# Mutational analysis of a minibinder against ribosomal protein S6

The starting design was a 63-residue minibinder that laid a strand along the edge of its target's β-sheet and a helix across the sheet's face. The target was the 30S ribosomal protein S6 of Treponema pectinovorum.

Target sequence: MRKYELMTIFPIEEDKFKTASDAVRAVLAKFGATVDKEESYGDRDLTYVINKNKRGRFLLLTVSANPAKISEIETQLKLTNNLLKWLFVKIEDEKNN

Starting binder sequence: RDFSSEIEEAVAYKENNKYVVEFYLRNGSPGRVEVDEDEVPGYTAYAFIAFEALDALAEYLNQ

Predicted structure:
């Protein structure tokens, strides 16, 4: 299990946001990932329109996941309705020189 | 252009008082972004830093 940050972007409409964010959580759980923290980054203008959305609701998920499962999780996220965009970042230990 | 779909891997860590994000595009090209801790709020997530950097890069390349 490794530490990841997953930035997710959804429509700002509450019903779409709730349904899609619940679907993301279900995908993560399906592959044994756990969400350790959620943090709203708010509703923000998008740099370009995505599926007729000019704004998006940004939700940061701090996730513990098996690195071998990340590709499978990403495949399912691509199929998730109303998930406009997402980004996994693997978090490594601090480095001092 | 959705630059985030073109990323094979993104890795982040703190190094010498900087937030660092390294990424590799599917074409094999590497990228690196460094942000001083005092240039962002102390609770700013690496994924947000990475997201903004990649959006800015995508816009620059499309000029």
């Amino acid at each position: 299990m490794r530490k990841y940050e997953l930035m997710t972007i959804f429509p700002i409409e509450e019903d779409k946001f709730k349904t899609a964010s619940d679907a993301v959580r279900a995908v993560l759980a399906k592959f044994g990932a756990t969400v350790d923290k959620e943090e709203s980054y708010g509703d923000r203008d998008l740099t370009y329109v995505i599926n007729k959305n000019k704004r998006g609701r940004f939700l940061l998920l701090t996730v513990s996941a098996n690195p071998a499962k990340i590709s499978e999780i990403e495949t399912q996220l691509k199929l998730t309705n109303n998930l406009l965009k997402w980004l996994f970042v693997k978090i490594e230990d601090e480095k001092n020189n | 252009r959705d630059f985030s779909s073109e990323i094979e891997e993104a890795v982040a860590y703190k190094e010498n008082n900087k937030y660092v994000v390294e990424f590799y595009l599917r074409n094999g090209s590497p990228g690196r972004v460094e942000v001083d801790e005092d240039e962002v709020p102390g609770y700013t997530a690496y994924a947000f830093i990475a997201f903004e950097a990649l959006d800015a890069l995508a816009e620059y390349l499309n000029q």

In the binder's strand and the following loop, Ala10, Ala12, Lys14 and Asn16 formed backbone hydrogen bonds along target Lys90, Glu92 and Lys95. The binder's helix began against target Glu5 and lowered Phe48, Phe51 and Leu54 onto a largely hydrophobic surface that included target Met7, Phe58 and Leu87. Binder Glu9 and Asp55 formed salt bridges with target Lys90 and Lys85, respectively.

All structures and binding changes described here were computational predictions, not experimental observations. Each round mutated the best binder so far, called the incumbent.

## The paired strand and the helix face

Round 1 introduced E9W/A10L/E15D, which was predicted to diminish binding sharply. Leu10 reached target Leu87, but tryptophan could not replace the salt bridge to target Lys90, and the shorter Asp15 lost the hydrogen bond to target Asn97. Loosening both ends of the strand probably outweighed the added contact.

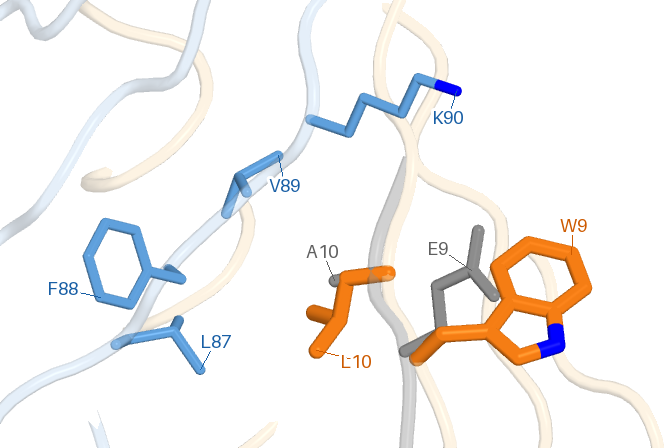
A10L and E9W beside target Leu87, Val89 and Lys90, with old side chains gray, new ones orange and target residues blue. Each close-up shows one of several predicted models, with close polar atoms joined by dashes; a bond that most other predictions lack is treated as absent in the text.

In round 2, A12V/N16Y/F51V was predicted to diminish binding. The strand lost its backbone bonds to target Glu92 and Lys95, suggesting that its far end had frayed. In the helix, Val51 exchanged target Ile9, Phe58 and Lys85 for Met7 and Leu87.

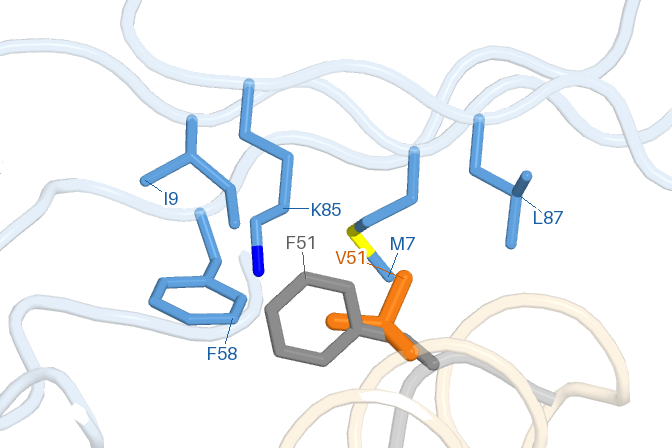
F51V among target Met7, Ile9, Phe58 and Leu87.

For V11A/Y43R/D55N, in round 3, the prediction was diminished binding. Ala11 no longer reached target Glu92, and the neutral Asn55 gave up the salt bridge to target Lys85. Arg43, like the tyrosine before it, only grazed target Tyr41.

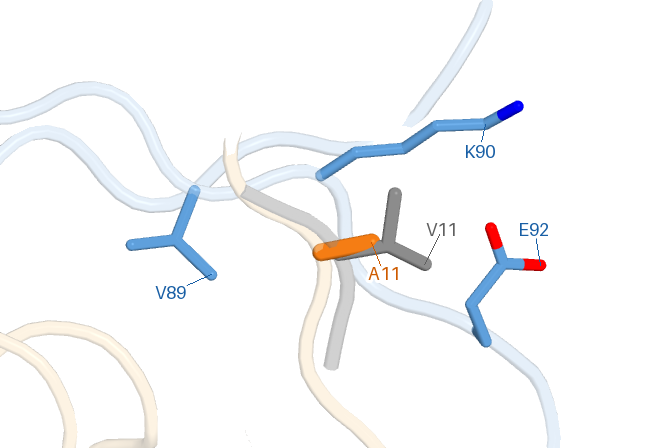
V11A beside target Val89, Lys90 and Glu92.

Round 4 tested S4T/A10V, which was predicted to boost binding and became the incumbent. Thr4 stayed peripheral, and Val10 kept alanine's contacts with target Val89 and Lys90. The contacts did not explain the gain, although valine's preference for β-strands may have steadied the pairing.

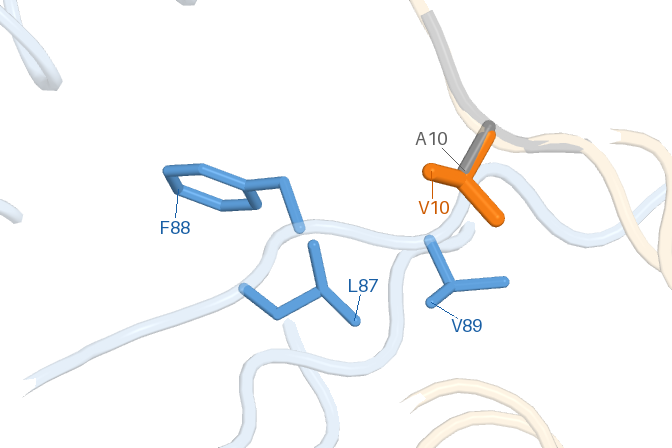
A10V beside target Leu87, Phe88 and Val89.

V10N/A45F followed in round 5 and was predicted to diminish binding greatly, leaving no reliable placement for the binder. Asparagine would put a polar amide against target Val89, while phenylalanine might crowd the space where binder Ala45 had met target Leu60.

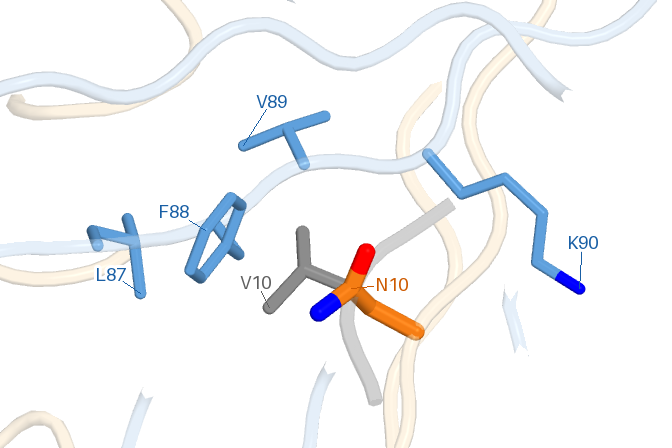
V10N, overlaid on the incumbent's pose, near target Val89 and Lys90.

Round 6, Y13L/E59A, left predicted binding essentially unchanged and was not adopted. Leu13 still lay against target Glu92 but not Lys95, and Ala59 lost a glancing contact with target Thr47. Neither lost contact appeared essential.

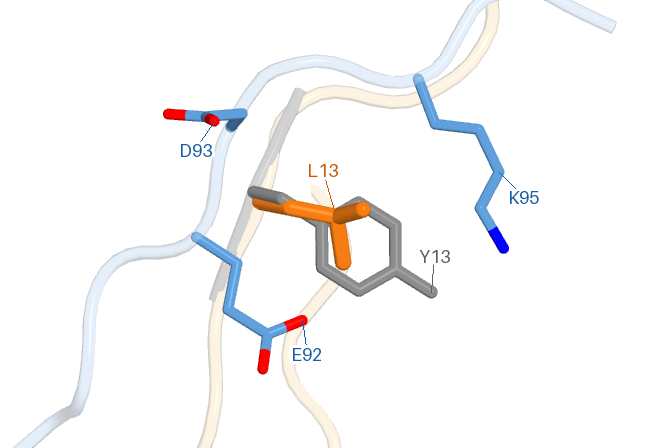
Y13L beside target Glu92, Asp93 and Lys95.

## The helix and its approach loop

In round 7, A47K/E59Q was predicted to diminish binding severely, and the modelled complex became uncertain. Binder Ala47 had sat tightly against target Glu5. Although lysine complements that charge, there was probably too little room for it.

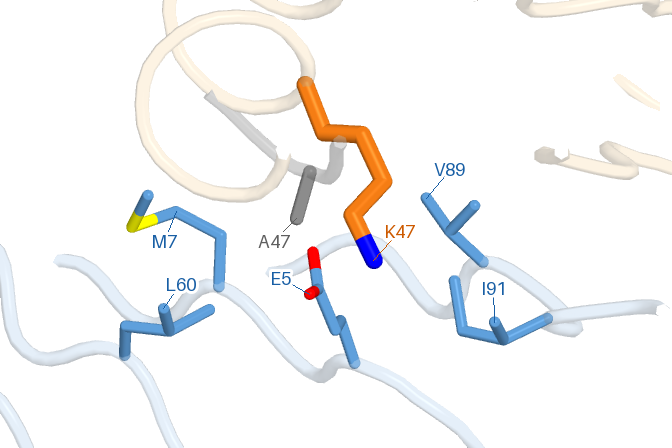
A47K, overlaid on the incumbent's pose, among target Glu5, Met7 and Val89.

Round 8 combined D2N/A45I/F48R and was predicted to diminish binding. Ile45 lost the backbone bond to target Tyr41 and the contact with Leu60. Arg48 retained target Tyr41 but not Met7 or Arg44, whose positive charge may have repelled it. Binder position 2 had been marginal beforehand.

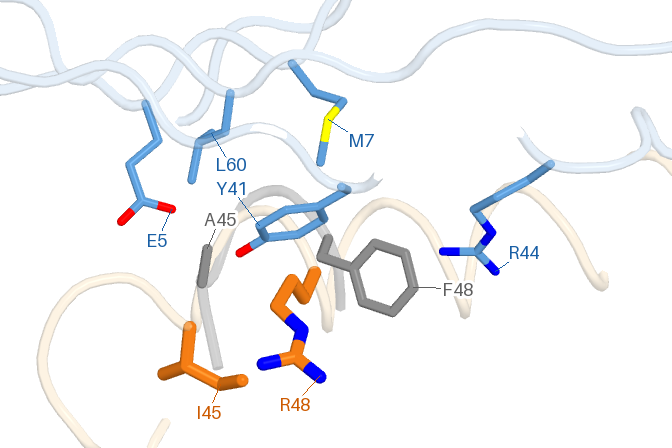
F48R and A45I near target Met7, Tyr41, Arg44 and Leu60.

With V11K/Y43A/F48M, round 9 gave greatly diminished predicted binding and no dependable arrangement of the chains. Removing the binder's ring from target Met7, Tyr41 and Arg44 was one plausible cause, inseparable from the other mutations.

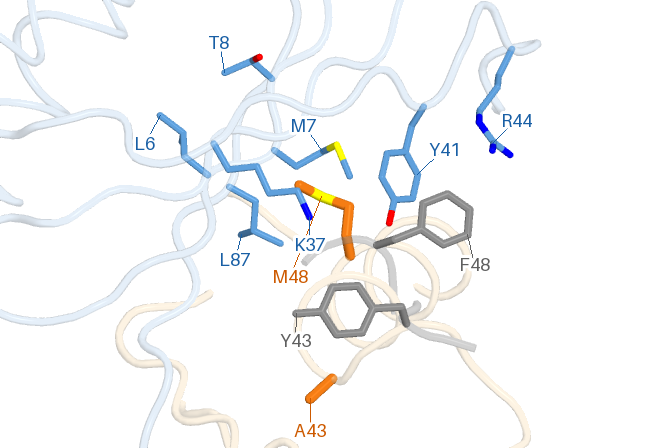
F48M and Y43A, overlaid on the incumbent's pose, near target Met7, Tyr41 and Arg44.

A50I/F51Q, in round 10, was predicted to diminish binding sharply, with the binder's position unresolved. Glutamine replaced a ring that had covered the hydrophobic target residues Ile9 and Phe58, and Ile50 added bulk near target Leu87 and Val89. Either could have unseated the helix.

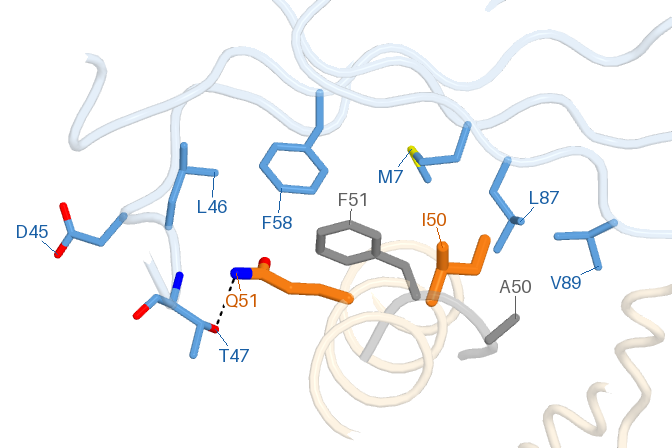
F51Q and A50I with target Met7, Phe58, Leu87 and Val89.

Round 11 introduced K14R/A45S/Y46F, which was predicted to leave binding about the same, so the incumbent stayed. Arg14 gained a salt bridge to target Glu94, Ser45 traded contact with target Leu60 for a side-chain hydrogen bond to Tyr41, and Phe46 preserved the contacts with target Glu5 and Ile91. The new polar bonds may have gained little in competition with water.

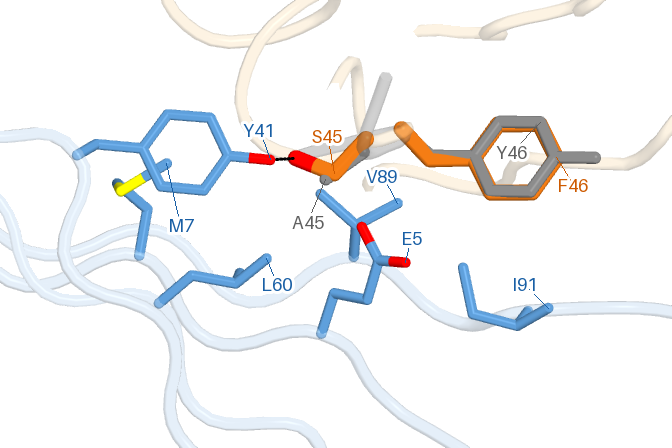
Y46F and A45S near target Glu5, Tyr41, Leu60 and Ile91.

## Around the target's last strand and tail

In round 12, Y13E/N16V was predicted to diminish binding. Glu13 scarcely met target Glu92, perhaps because of their like charges, and both Val16 and the binder's unchanged Lys14 lost their backbone bonds to target Lys95.

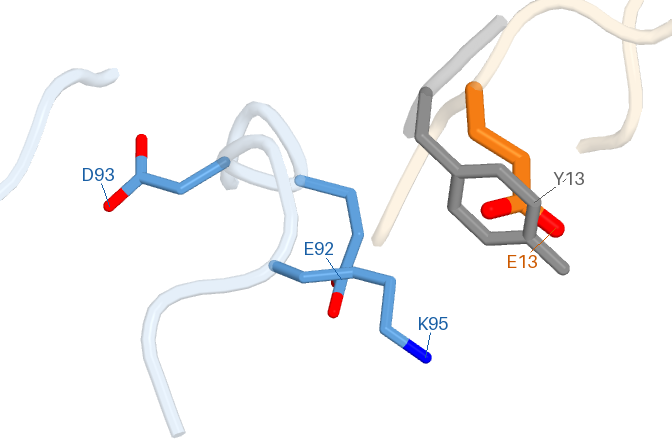
Y13E beside target Glu92, Asp93 and Lys95.

Round 13 paired A12L/Y46F and was predicted to diminish binding strongly. Leu12 kept its backbone bonds, but Phe46 lost side-chain contact with target Glu5, and binder Asn16 and Ala45 lost interactions with target Lys95 and Leu60. Because Y46F had been tolerated in round 11, bulk at position 12 was the likelier cause.

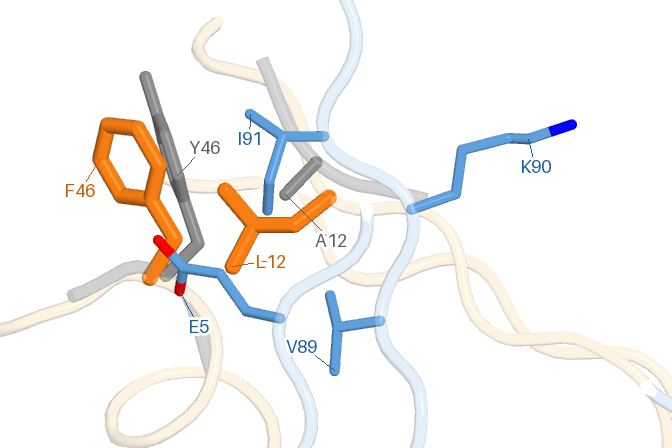
A12L and Y46F near target Glu5, Lys90 and Ile91.

For T4L/Y46N, in round 14, predicted binding was greatly diminished. Leu4 reached target Lys85, but Asn46, though still bonded through its backbone, no longer rested on target Glu5, and binder Leu54 left target Leu87. A ring at position 46 may have helped seat the helix.

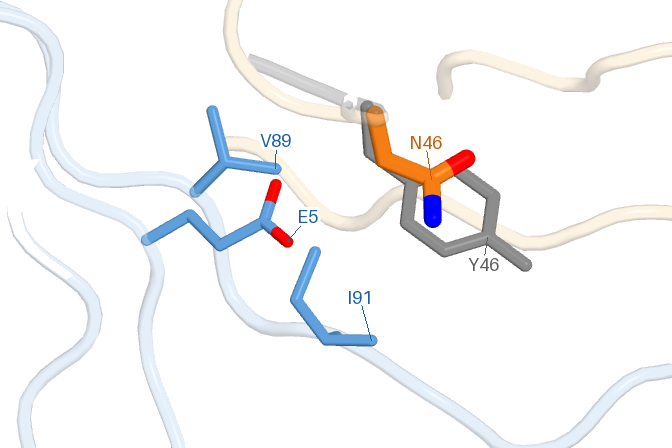
Y46N beside target Glu5, Val89 and Ile91.

Round 15 tested A12N/F48Y/A50M, which was predicted to diminish binding severely and yielded no trustworthy complex. Each mutation enlarged a side chain near the target's sheet, so crowding was plausible, but none could be singled out.

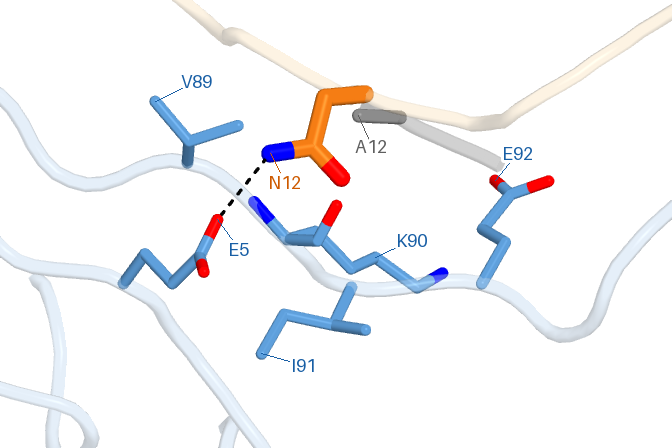
A12N with target Glu5, Lys90, Ile91 and Glu92.

E9D/N16F, in round 16, was predicted to diminish binding. Phe16 added contact and a backbone bond with target Asn96, but binder Glu15 slipped from target Lys95. Asp9 lost the salt bridge to target Lys90 despite keeping its charge, suggesting that glutamate's reach mattered.

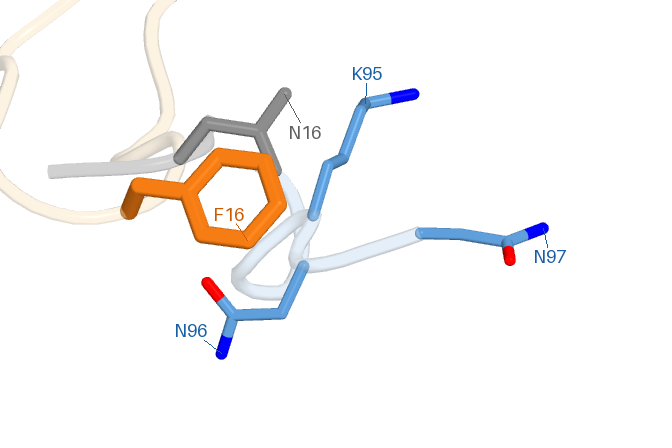
N16F beside target Lys95, Asn96 and Asn97.

## The face and edge of the sheet

Round 17 combined A12G/F48Y/F51I, which was predicted to boost binding and became the incumbent. Gly12 preserved the strand's backbone bonds. Tyr48 kept phenylalanine's partners, reached target Phe58 and hydrogen-bonded to target Arg44, while Ile51 settled on target Met7 and Leu87.

No mutation could be credited alone. Tyr48 had appeared in round 15, and Val51 had met the same partners as Ile51 in round 2. Both of those unsuccessful variants had enlarged position 12, consistent with a need for little bulk there.

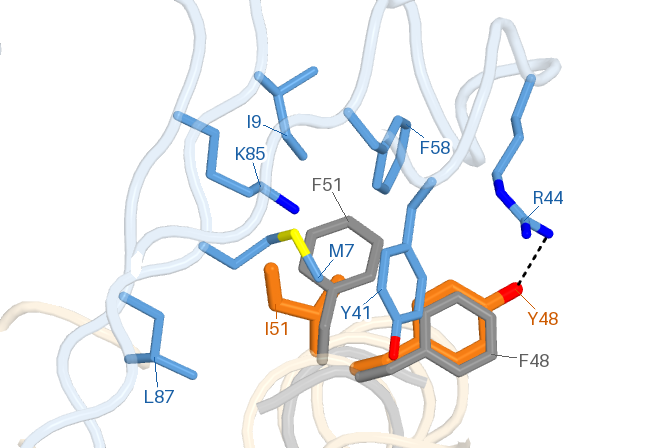
F48Y and F51I among target Met7, Tyr41, Arg44, Phe58 and Leu87.

In round 18, E15Q/L54V was predicted to diminish binding. Gln15 lost the hydrogen bond to target Asn97, and binder Asn16 lost its bonds to the same tail. The shorter Val54 only brushed target Leu87, so both strand and helix may have loosened.

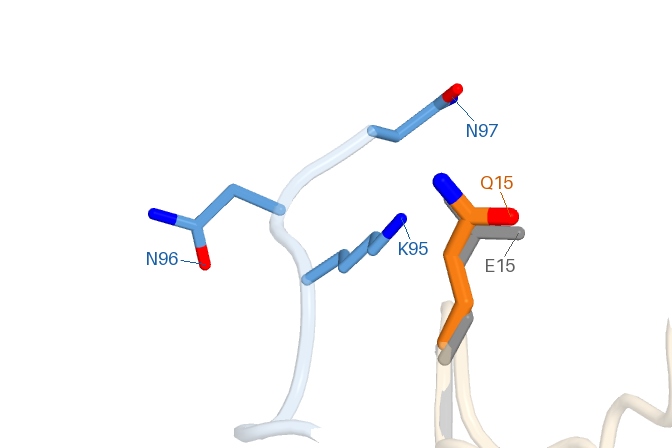
E15Q beside target Lys95, Asn96 and Asn97.

Round 19 introduced V10M/G12M/A50R and was predicted to diminish binding sharply, with no credible docking. The methionines may have crowded the strand pairing, and arginine would bring a long, charged side chain near target Leu87 and Val89.

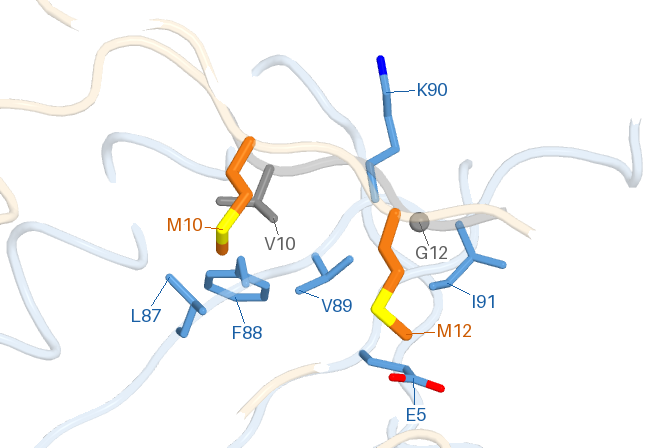
V10M and G12M, overlaid on the incumbent's pose, along target Val89, Lys90 and Ile91.

## The interface as a whole

The best design came from round 17 and carried S4T/A10V/A12G/F48Y/F51I. Together these mutations were predicted to boost binding greatly over the start, with a confidently modelled interface.

Final binder sequence: RDFTSEIEEVVGYKENNKYVVEFYLRNGSPGRVEVDEDEVPGYTAYAYIAIEALDALAEYLNQ

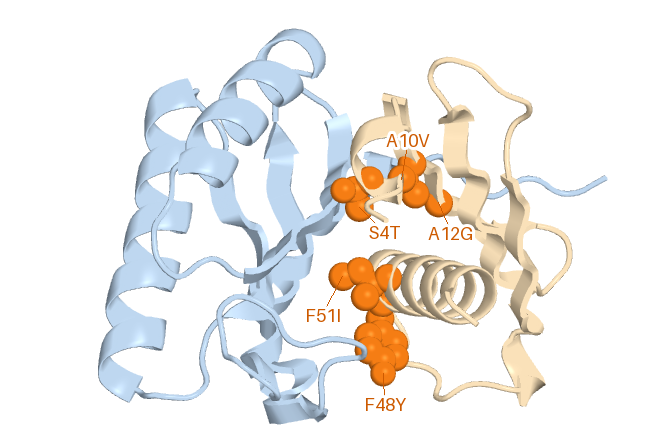
The final complex, with the target pale blue, the binder pale orange and side chains that differ from the start as orange spheres.

The predictions favored a binder strand paired with target Lys90, Glu92 and Lys95, carrying valine at position 10 and glycine or alanine at 12. They also favored keeping binder Glu9 and Asp55 opposite target Lys90 and Lys85, and binder Glu15 and Asn16 against the target's tail. Across the sheet, they preferred small residues at binder positions 45, 47 and 50, aromatic rings at 46 and 48, and sizeable hydrophobic side chains at 51 and 54.

Since mutations always came in groups, these preferences remained inferences. The predictions argued most strongly against bulk at binder positions 12, 47 and 50, and against polar, non-aromatic replacements at 10, 46 and 51. They also disfavored removing the ring at 48 and shortening or neutralizing the acids at 9, 15 and 55.